# Reading a minibinder interface on riboflavin synthase

The target is riboflavin synthase, with this sequence: MTKKVGIVDTTFARVDMASIAIKKLKELSPNIKIIRKTVPGIKDLPVACKKLLEEEGCDIVMALGMPGKAEKDKVCAHEASLGLMLAQLMTNKHIIEVFVHEDEAKDDKELDWLAKRRAEEHAENVYYLLFKPEYLTRMAGKGLRQGFEDAGPARE

The starting design is a minibinder of 77 residues: SILKEIKRKNEEFFEKLVDINHDLVFAILREKKKEGGDQELIATLEEILAIVRALMIKAEEIDEILKEAIRKEDGNQ

This is the structural model for those sequences.
């Protein structure tokens, strides 16, 4: 009945996405417990997420990151994503990756808006995975897109 | 066992409450996003949601009692 959601964010990120995700999850359901951990950087996320799934009994984890603009930062983000995929396969549980790259936004105001919107959208996906998985099946083929306007269904 | 059957029925009850909570939450959010949204309707839906959420919390409390009772029953065997 009660579901445990792990949330791991970084001190490197310039937007507090975790607080937004937590607020959204609590808005959607009263039956969610949150365990939040903060790590220095995105390459620390896979181990922290794996520990929450295995040692803290989390049903699902959100991994929140904000990779920098440099090509080296994009390579680090790719490495972290691979580590998160491995952690999912090792635990047979979802880790919902929310990486907002700094170069996705023109300025800090847009970056703040985009990061918070994406954190909310992925928090909704966590809610559906935990409580309403049949909703995800009903939405298949409707062109719903995270962080962008929905494309709409291919046919009506 | 009777305890396991009661637990299953409480889980079915909880699933119906999840459905009601979902519909209420999203109806409230849709109305809040409207320009000129009906504030009296929002207030009414939020009152109903609070009742539903109290029931969801109660269903969880019952589940915790049942889990502990089942654990003790199984441990005596």
């Amino acid at each position: 009945m009660t579901k445990k959601v792990g949330i791991v964010d970084t001190t490197f990120a310039r937007v507090d996405m975790a607080s937004i995700a937590i607020k959204k999850l609590k808005e959607l359901s009263p039956n969610i417990k949150i365990i939040r951990k903060t790590v220095p950087g995105i390459k620390d996320l896979p181990v922290a997420c794996k520990k929450l799934l295995e040692e803290e009994g989390c049903d699902i984890v959100m991994a929140l990151g904000m990779p920098g603009k440099a090509e080296k930062d994009k390579v680090c983000a790719h490495e972290a994503s691979l580590g998160l995929m491995l952690a999912q396969l090792m635990t047979n549980k979802h880790i919902i990756e929310v990486f907002v790259h700094e170069d996705e936004a023109k300025d800090d105001k847009e970056l703040d808006w985009l990061a918070k919107r994406r954190a909310e959208e992925h928090a909704e996906n966590v809610y559906y995975l935990l409580f309403k998985p049949e909703y995800l099946t009903r939405m298949a083929g409707k062109g719903l897109r995270q962080g962008f306007e929905d494309a709409g269904p291919a046919r009506e | 066992s009777i305890l396991k059957e009661i637990k299953r029925k409480n889980e079915e009850f909880f699933e119906k409450l999840v459905d009601i909570n979902h519909d209420l939450v999203f109806a409230i959010l849709r109305e809040k996003k409207k320009e000129g949204g009906d504030q009296e309707l929002i207030a009414t839906l939020e009152e109903i949601l609070a009742i539903v959420r109290a029931l969801m919390i109660k269903a969880e409390e019952i589940d915790e009692i049942l889990k502990e009772a089942i654990r003790k029953e199984d441990g005596n065997q």

The site on the target has two neighbouring parts. One takes in the N-terminal Met1 and Thr2, a helix end carrying Glu27 and Leu28, and the loop of Ser29, Pro30 and Asn31. The other is a largely helical patch with the aromatic residues Tyr127, Tyr128, Phe131 and Tyr135 and the charged residues Glu124, Lys132 and Glu134. The binder's first helix reaches both parts, while its second lies mainly against Pro30 and the N-terminus.

All structures and binding effects described here are computed, and none has been measured. Each candidate carries one mutation and is compared with the current lead, which at first is the starting design.

## 1. Val18 to Thr

Val18, in the binder's first helix, rests against the target's Phe131. Predicted affinity after its mutation to Thr stands below that of the current lead.

Thr18 only grazes the target's Phe131 and Lys132. Threonine is nearly the shape of valine but has a hydroxyl in place of one methyl, and that polar group is probably a poorer partner for an aromatic ring.

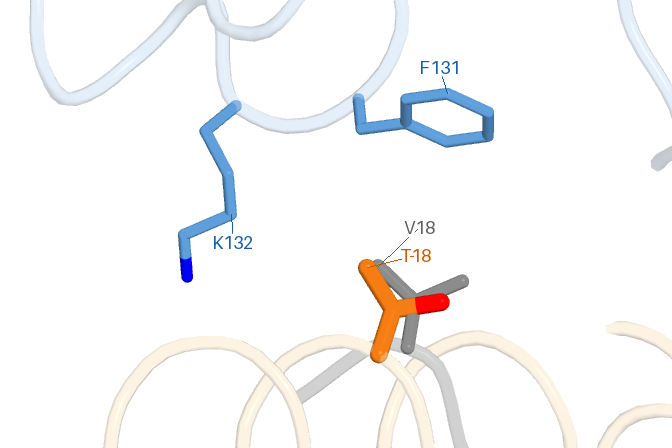
Binder Val18 to Thr beside the target's Phe131 and Lys132, with the old side chain in gray, the new one in orange and target residues in blue. These views use one predicted model apiece and draw its polar contacts as dashes; the description keeps to bonds found in a majority of the models.

## 2. Phe14 to Tyr

One turn earlier, the binder's Phe14 touches the target's Met1, Asn31 and Phe131. Our model estimates that changing it to Tyr diminishes binding.

Tyr14 keeps Met1 and Asn31 and forms a hydrogen bond to the latter, but loses Phe131. Elsewhere, binder Phe26 picks up the target's Glu124. A hydroxyl gives up water to enter an interface, so the new bond may not repay that cost and the altered packing.

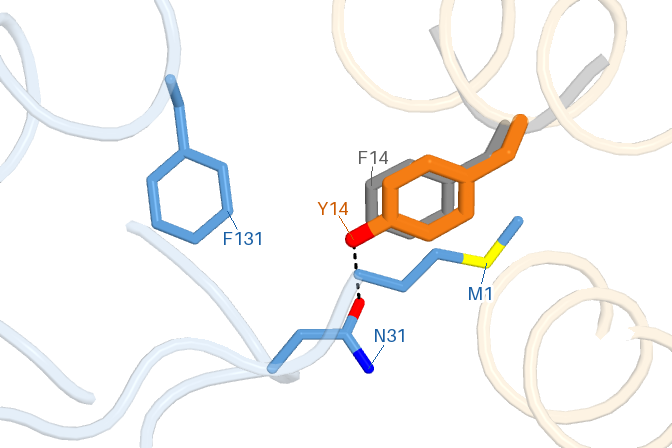
Binder Phe14 to Tyr, with the target's Met1, Asn31 and Phe131.

## 3. His22 to Tyr

His22, in the binder's first helix, hydrogen-bonds to the target's Tyr127 and lies against Tyr128 and Lys132. For the binder carrying Tyr here, the predicted association is strongly disfavored relative to the current lead.

Tyr22 touches all three and adds Tyr135, but the hydrogen bond is gone. The longer side chain may place its hydroxyl where there is neither room nor a partner for it. Touching more residues does not guarantee a better fit.

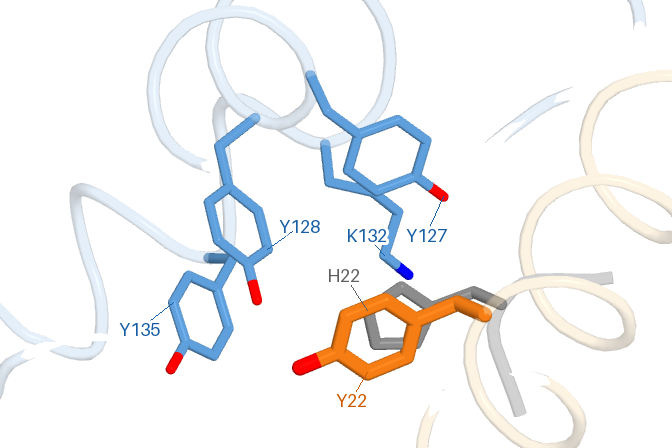
Binder His22 to Tyr among the target's Tyr127, Tyr128, Lys132 and Tyr135.

## 4. Arg53 to Pro

In the binder's second helix, Arg53 hydrogen-bonds to the backbone of the target's Glu27 and leans on Pro30. With Pro in its place, computed affinity falls below that of the current lead.

Pro53 still meets Pro30, and binder Phe26 gains the target's Tyr127, but the bond to Glu27 disappears. Short reach is a plausible cause. Proline also lacks the backbone NH that a helix normally uses to hold itself together.

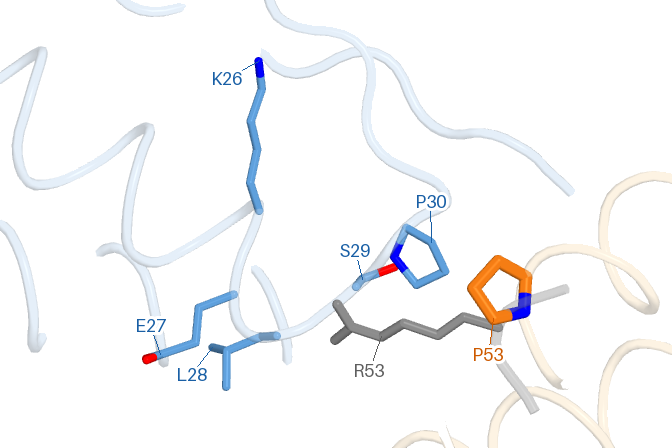
Binder Arg53 to Pro beside the target's stretch from Lys26 to Pro30.

## 5. Arg53 to Leu

The same binder arginine, which spans the target's Glu27 backbone and Pro30, now becomes Leu. Our model estimates that this greatly diminishes binding.

No reliable bound arrangement emerges, so there are no new contacts to inspect. Leucine cannot supply arginine's hydrogen bond and may cover too little surface to compensate. Why it fares even worse than proline, despite suiting helices, remains unexplained.

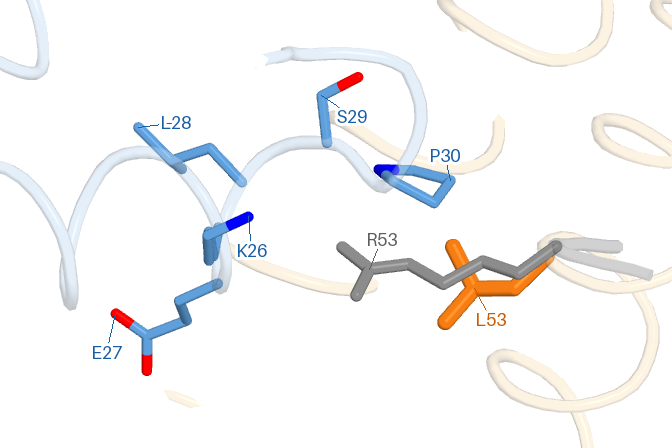
Binder Arg53 to Leu, with target residues Lys26 to Pro30.

## 6. Asn21 to Ser

Asn21, in the binder's first helix, makes a hydrogen bond to the backbone of the target's Leu28. With Ser there, association is predicted to be much less favorable than for the current lead.

Ser21 touches Pro30 instead, and the binder shifts on the target. Binder Val18 now meets Asn31, His22 leaves Tyr128 and bonds to Ser29, and Asp19 loses its salt bridge to Lys132. Serine is probably too short to make the original bond, which appears to help hold the whole helix in register.

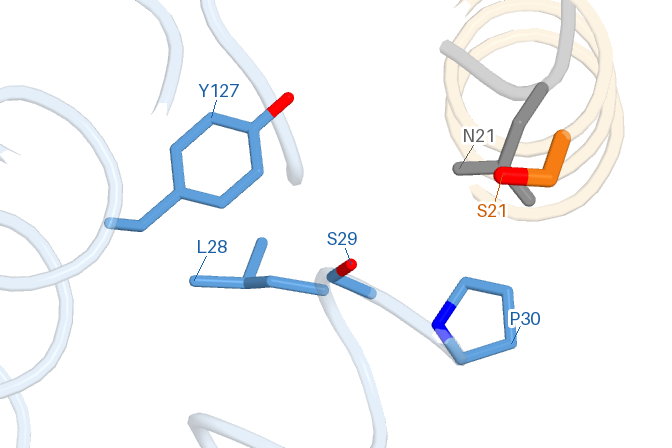
Binder Asn21 to Ser near the target's Leu28, Ser29, Pro30 and Tyr127.

## 7. Asp19 to Gln

Asp19, also in the binder's first helix, forms a salt bridge with the target's Lys132 while sitting near the like-charged Glu134. Expected affinity after mutation to Gln stands below that of the current lead.

Gln19 removes the repulsion and makes a neutral hydrogen bond to Lys132. The result suggests that attraction to the lysine is worth more than relief from the glutamate.

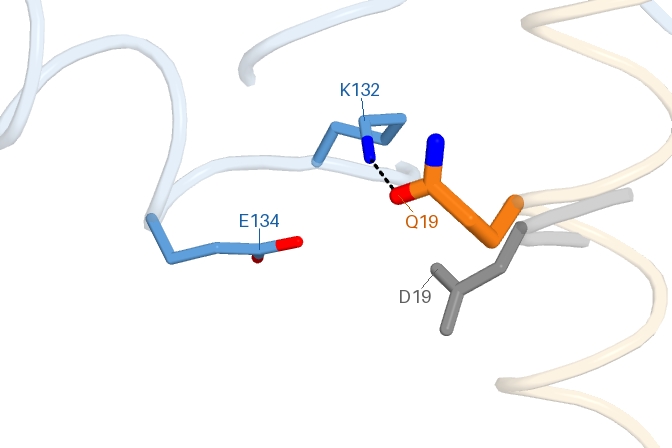
Binder Asp19 to Gln, with the target's Lys132 and Glu134.

## 8. Asp19 to Tyr

Binder Asp19, between the attracting Lys132 and repelling Glu134 of the target, is next replaced by Tyr. Our model estimates that this weakens binding.

Tyr19 lies against Glu134 and hydrogen-bonds to it, leaving Lys132 behind. Two quite different neutral residues have now fallen short, which points toward the negative charge as the useful feature.

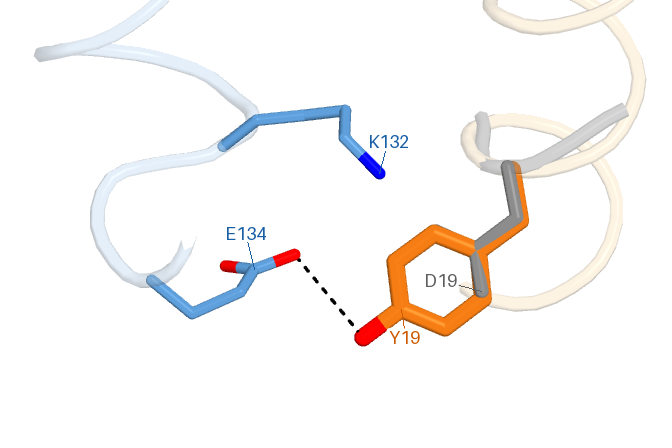
Binder Asp19 to Tyr, with the target's Lys132 and Glu134.

## 9. Arg53 to Trp

This candidate puts Trp in place of binder Arg53, the residue that bonds to the target's Glu27 backbone and touches Pro30. The predicted association is favored over that of the current lead.

Trp53 gives up the hydrogen bond but spreads across Glu27, Ser29 and Pro30. Its broad, flat ring probably covers the turn at the helix end in a way that proline and leucine cannot. The bond is evidently dispensable when enough packing replaces it. This candidate becomes the current lead, and Trp53 is carried forward.

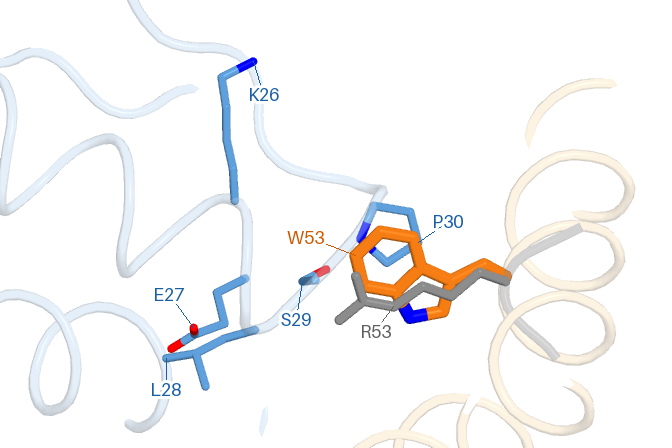
Binder Arg53 to Trp alongside target residues Lys26 to Pro30.

## 10. Glu11 to Asp

Glu11, in the binder's first helix, only brushes the target's Met1. Predicted affinity after mutation to Asp is about level with that of the current lead.

Asp11 keeps the charge and the same faint contact, so shortening this peripheral side chain seems to matter little. The lead retains Glu11.

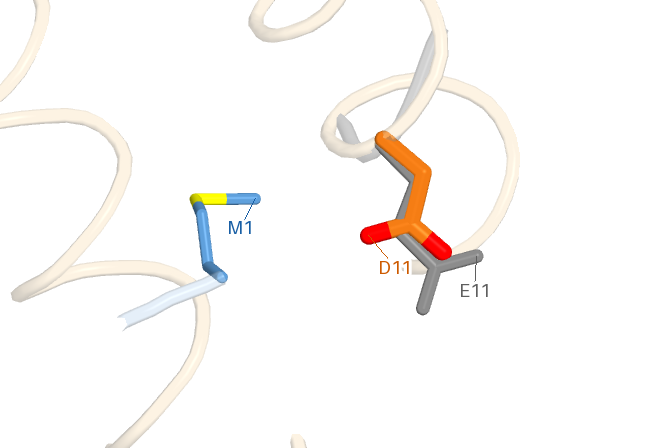
Binder Glu11 to Asp near the target's Met1.

## 11. His22 to Phe

Binder His22, still bonded to the target's Tyr127 and resting on Tyr128 and Lys132, becomes Phe. Our model estimates that binding is essentially unchanged.

Phe22 contacts those three residues and Tyr135, while binder Phe26 gains Tyr128. Aromatic packing apparently offsets the lost hydrogen bond. Tyrosine touched the same residues and fared far worse, which casts suspicion on its hydroxyl, although that candidate also lacked Trp53. The lead keeps His22.

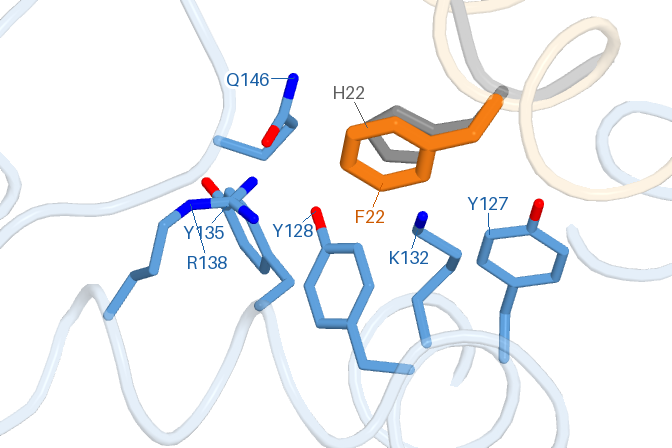
Binder His22 to Phe, with target residues including Tyr127, Tyr128, Lys132 and Tyr135.

## 12. His22 to Val

Now Val replaces the same binder histidine, with its bond to the target's Tyr127 and contacts with Tyr128 and Lys132. The computed association is heavily disfavored relative to the current lead.

Val22 touches the same four residues as Phe22, but its neighbours rearrange. Among other changes, binder Asn21 bonds to Tyr127, Phe26 trades Leu28 for Tyr135, Leu29 loses Glu27, and Met56 loses Asn31. A small branched side chain probably cannot fill the space of a ring, so the interface resettles less favorably.

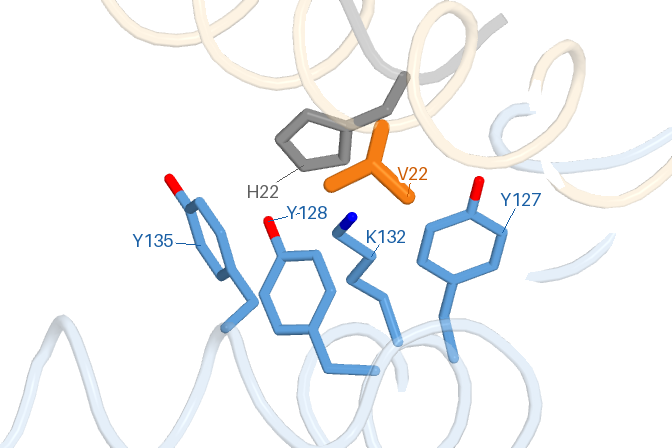
Binder His22 to Val among the target's Tyr127, Tyr128, Lys132 and Tyr135.

## 13. Val25 to Tyr

Val25, in the binder's first helix, sits against the target's Leu28. Modelled affinity after mutation to Tyr stands far below that of the current lead.

Tyr25 keeps Leu28 and adds packing and a hydrogen bond with Glu27, while binder Glu60 gains Met1 and the Thr2 backbone. However, binder His22 loses its bond to Tyr127 and Leu29 loses Glu27. The large ring likely crowds a spot suited to a compact residue and displaces its neighbours.

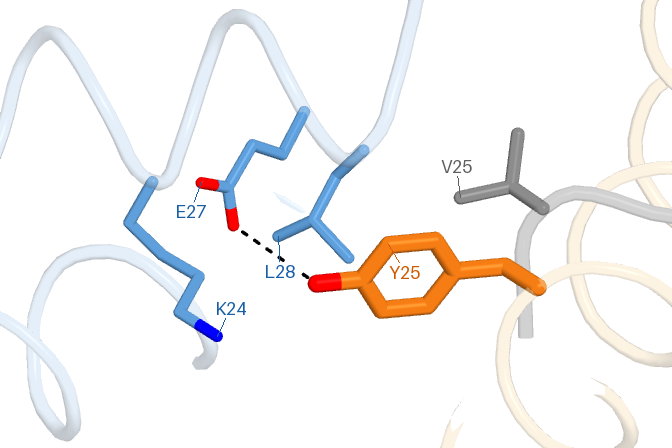
Binder Val25 to Tyr beside the target's Lys24, Glu27 and Leu28.

## 14. Asp19 to Glu

Binder Asp19, paired with the target's Lys132 and close to Glu134, is lengthened to Glu. Our model estimates no appreciable change in binding.

Glu19 makes only glancing contact with Lys132, so the salt bridge itself does not seem essential. Taken with the Gln and Tyr results, this suggests that a negative charge near the lysine suffices, perhaps helped here by less repulsion from Glu134. Asp19 stays in the lead.

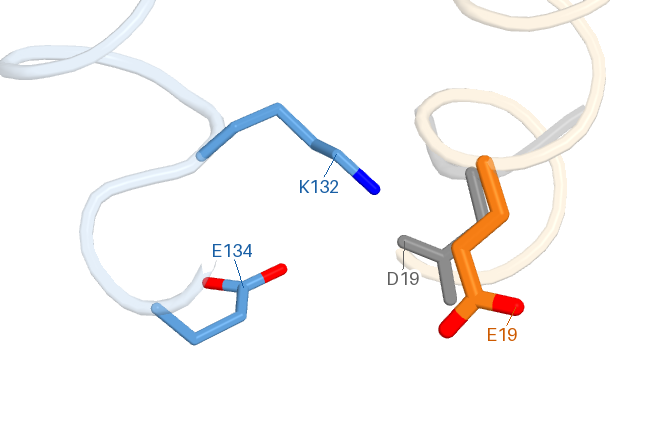
Binder Asp19 to Glu, with the target's Lys132 and Glu134.

## 15. Phe14 to Leu

In the current lead, binder Phe14 touches the target's Met1 and Asn31. For the binder carrying Leu instead, the predicted association is less favorable.

Leu14 holds only Met1, and a new bond from binder Glu60 to the target's Thr2 backbone does not make up the difference. With leucine apparently too small and tyrosine perhaps too polar, a plain aromatic ring looks the best match among those tried.

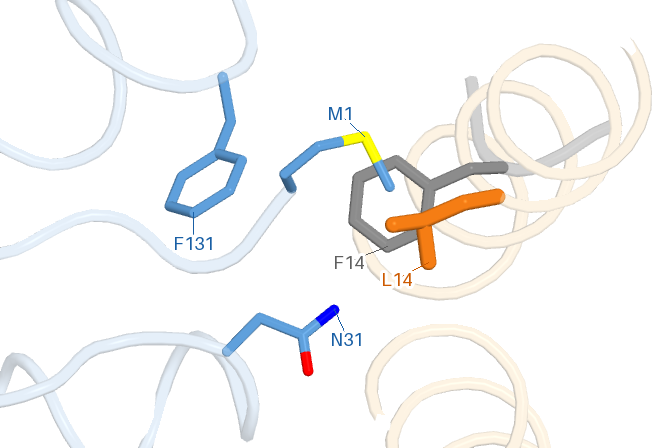
Binder Phe14 to Leu, with the target's Met1, Asn31 and Phe131.

## 16. Ala59 to Val

Ala59, in the binder's second helix, makes marginal contact with the target's Met1. Computed affinity after mutation to Val is roughly level with that of the current lead.

Val59 settles against Met1, and binder Glu60 gains Met1 and a bond to the Thr2 backbone. The contacts do not explain the lack of benefit, though valine's poorer fit to helices could offset them. Ala59 is retained.

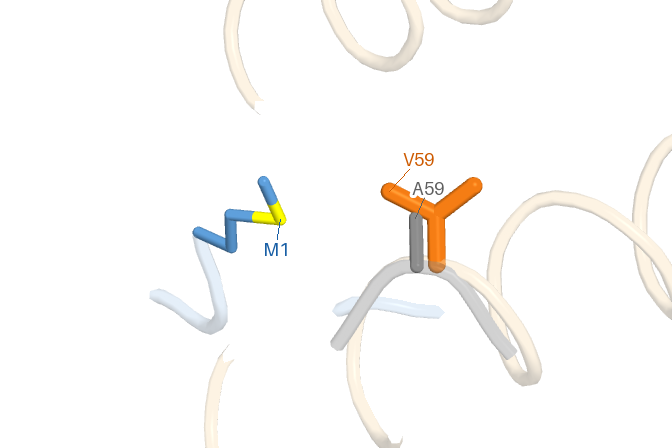
Binder Ala59 to Val next to the target's Met1.

## 17. Lys33 to Met

Lys33, in the binder's first helix, has no lasting contact with the target. Our model estimates that mutation to Met leaves binding about the same.

Met33 finds no steady partner either, as fits a position outside the interface. Binder Glu60 again bonds to the target's Thr2 backbone, with no evident benefit. The lead keeps Lys33.

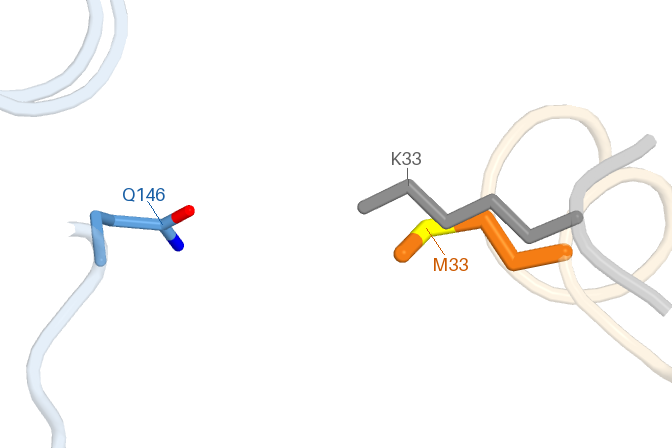
Binder Lys33 to Met, with the target's Gln146.

## 18. Glu60 to Asp

Glu60, in the binder's second helix, hydrogen-bonds to the target's Thr2 and Asn31 and rests against Thr2. For the binder carrying Asp here, the predicted association is favored over the current lead.

Asp60 lets go of Asn31, touches Met1, and bonds to both the side chain and backbone of Thr2. Glu60 reached that backbone in several earlier candidates without an overall gain, so the bond alone is an unlikely explanation. The shorter, less flexible aspartate may hold this arrangement at a lower cost. The mutation is kept.

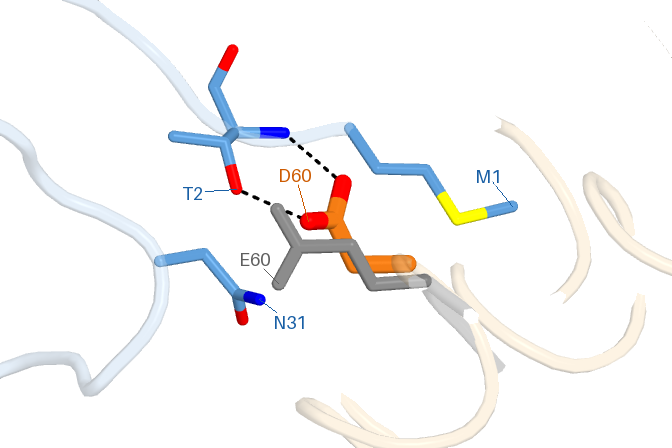
Binder Glu60 to Asp, with the target's Met1, Thr2 and Asn31.

## The final design

The best design overall combines Arg53 to Trp with Glu60 to Asp. It is predicted to bind far better than the starting design, and its interface is modelled with confidence.

Its sequence is: SILKEIKRKNEEFFEKLVDINHDLVFAILREKKKEGGDQELIATLEEILAIVWALMIKADEIDEILKEAIRKEDGNQ

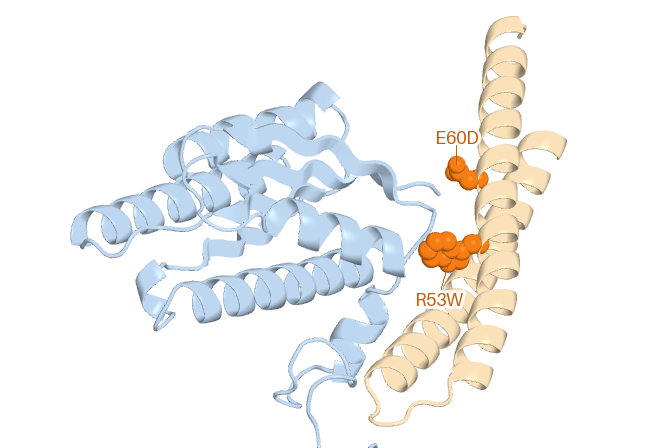
The whole final complex, with the target in pale blue, the binder in pale orange and the side chains that differ from the start as orange spheres.

## What this target wants from a binder

On the binder's second helix, the predictions favor a broad aromatic residue, Trp, at position 53 to cover the target's Glu27, Ser29 and Pro30, and a short acid, Asp, at 60 to engage Thr2. Binder Met56 and Ile57 also rest on Pro30, though neither was varied.

On the first helix, they favor Phe14 against the target's Met1, Asn31 and Phe131, with small nonpolar residues at 18 and 25 facing Phe131 and Leu28. Asn21 supplies a bond to the Leu28 backbone that seems to set the pose. Position 22 takes His or Phe among the target's tyrosines, and position 19 takes either acid near Lys132. The substitutions tried at 11, 33 and 59 make little predicted difference.

The predictions argue against adding a hydroxyl at binder positions 14, 18 or 22, shrinking 14, 21 or 22, putting Leu or Pro at 53, crowding 25 with a large ring, and removing the charge at 19. Throughout, they favor side chains that fit their space and preserve their neighbours' contacts over those that merely add a hydrogen bond.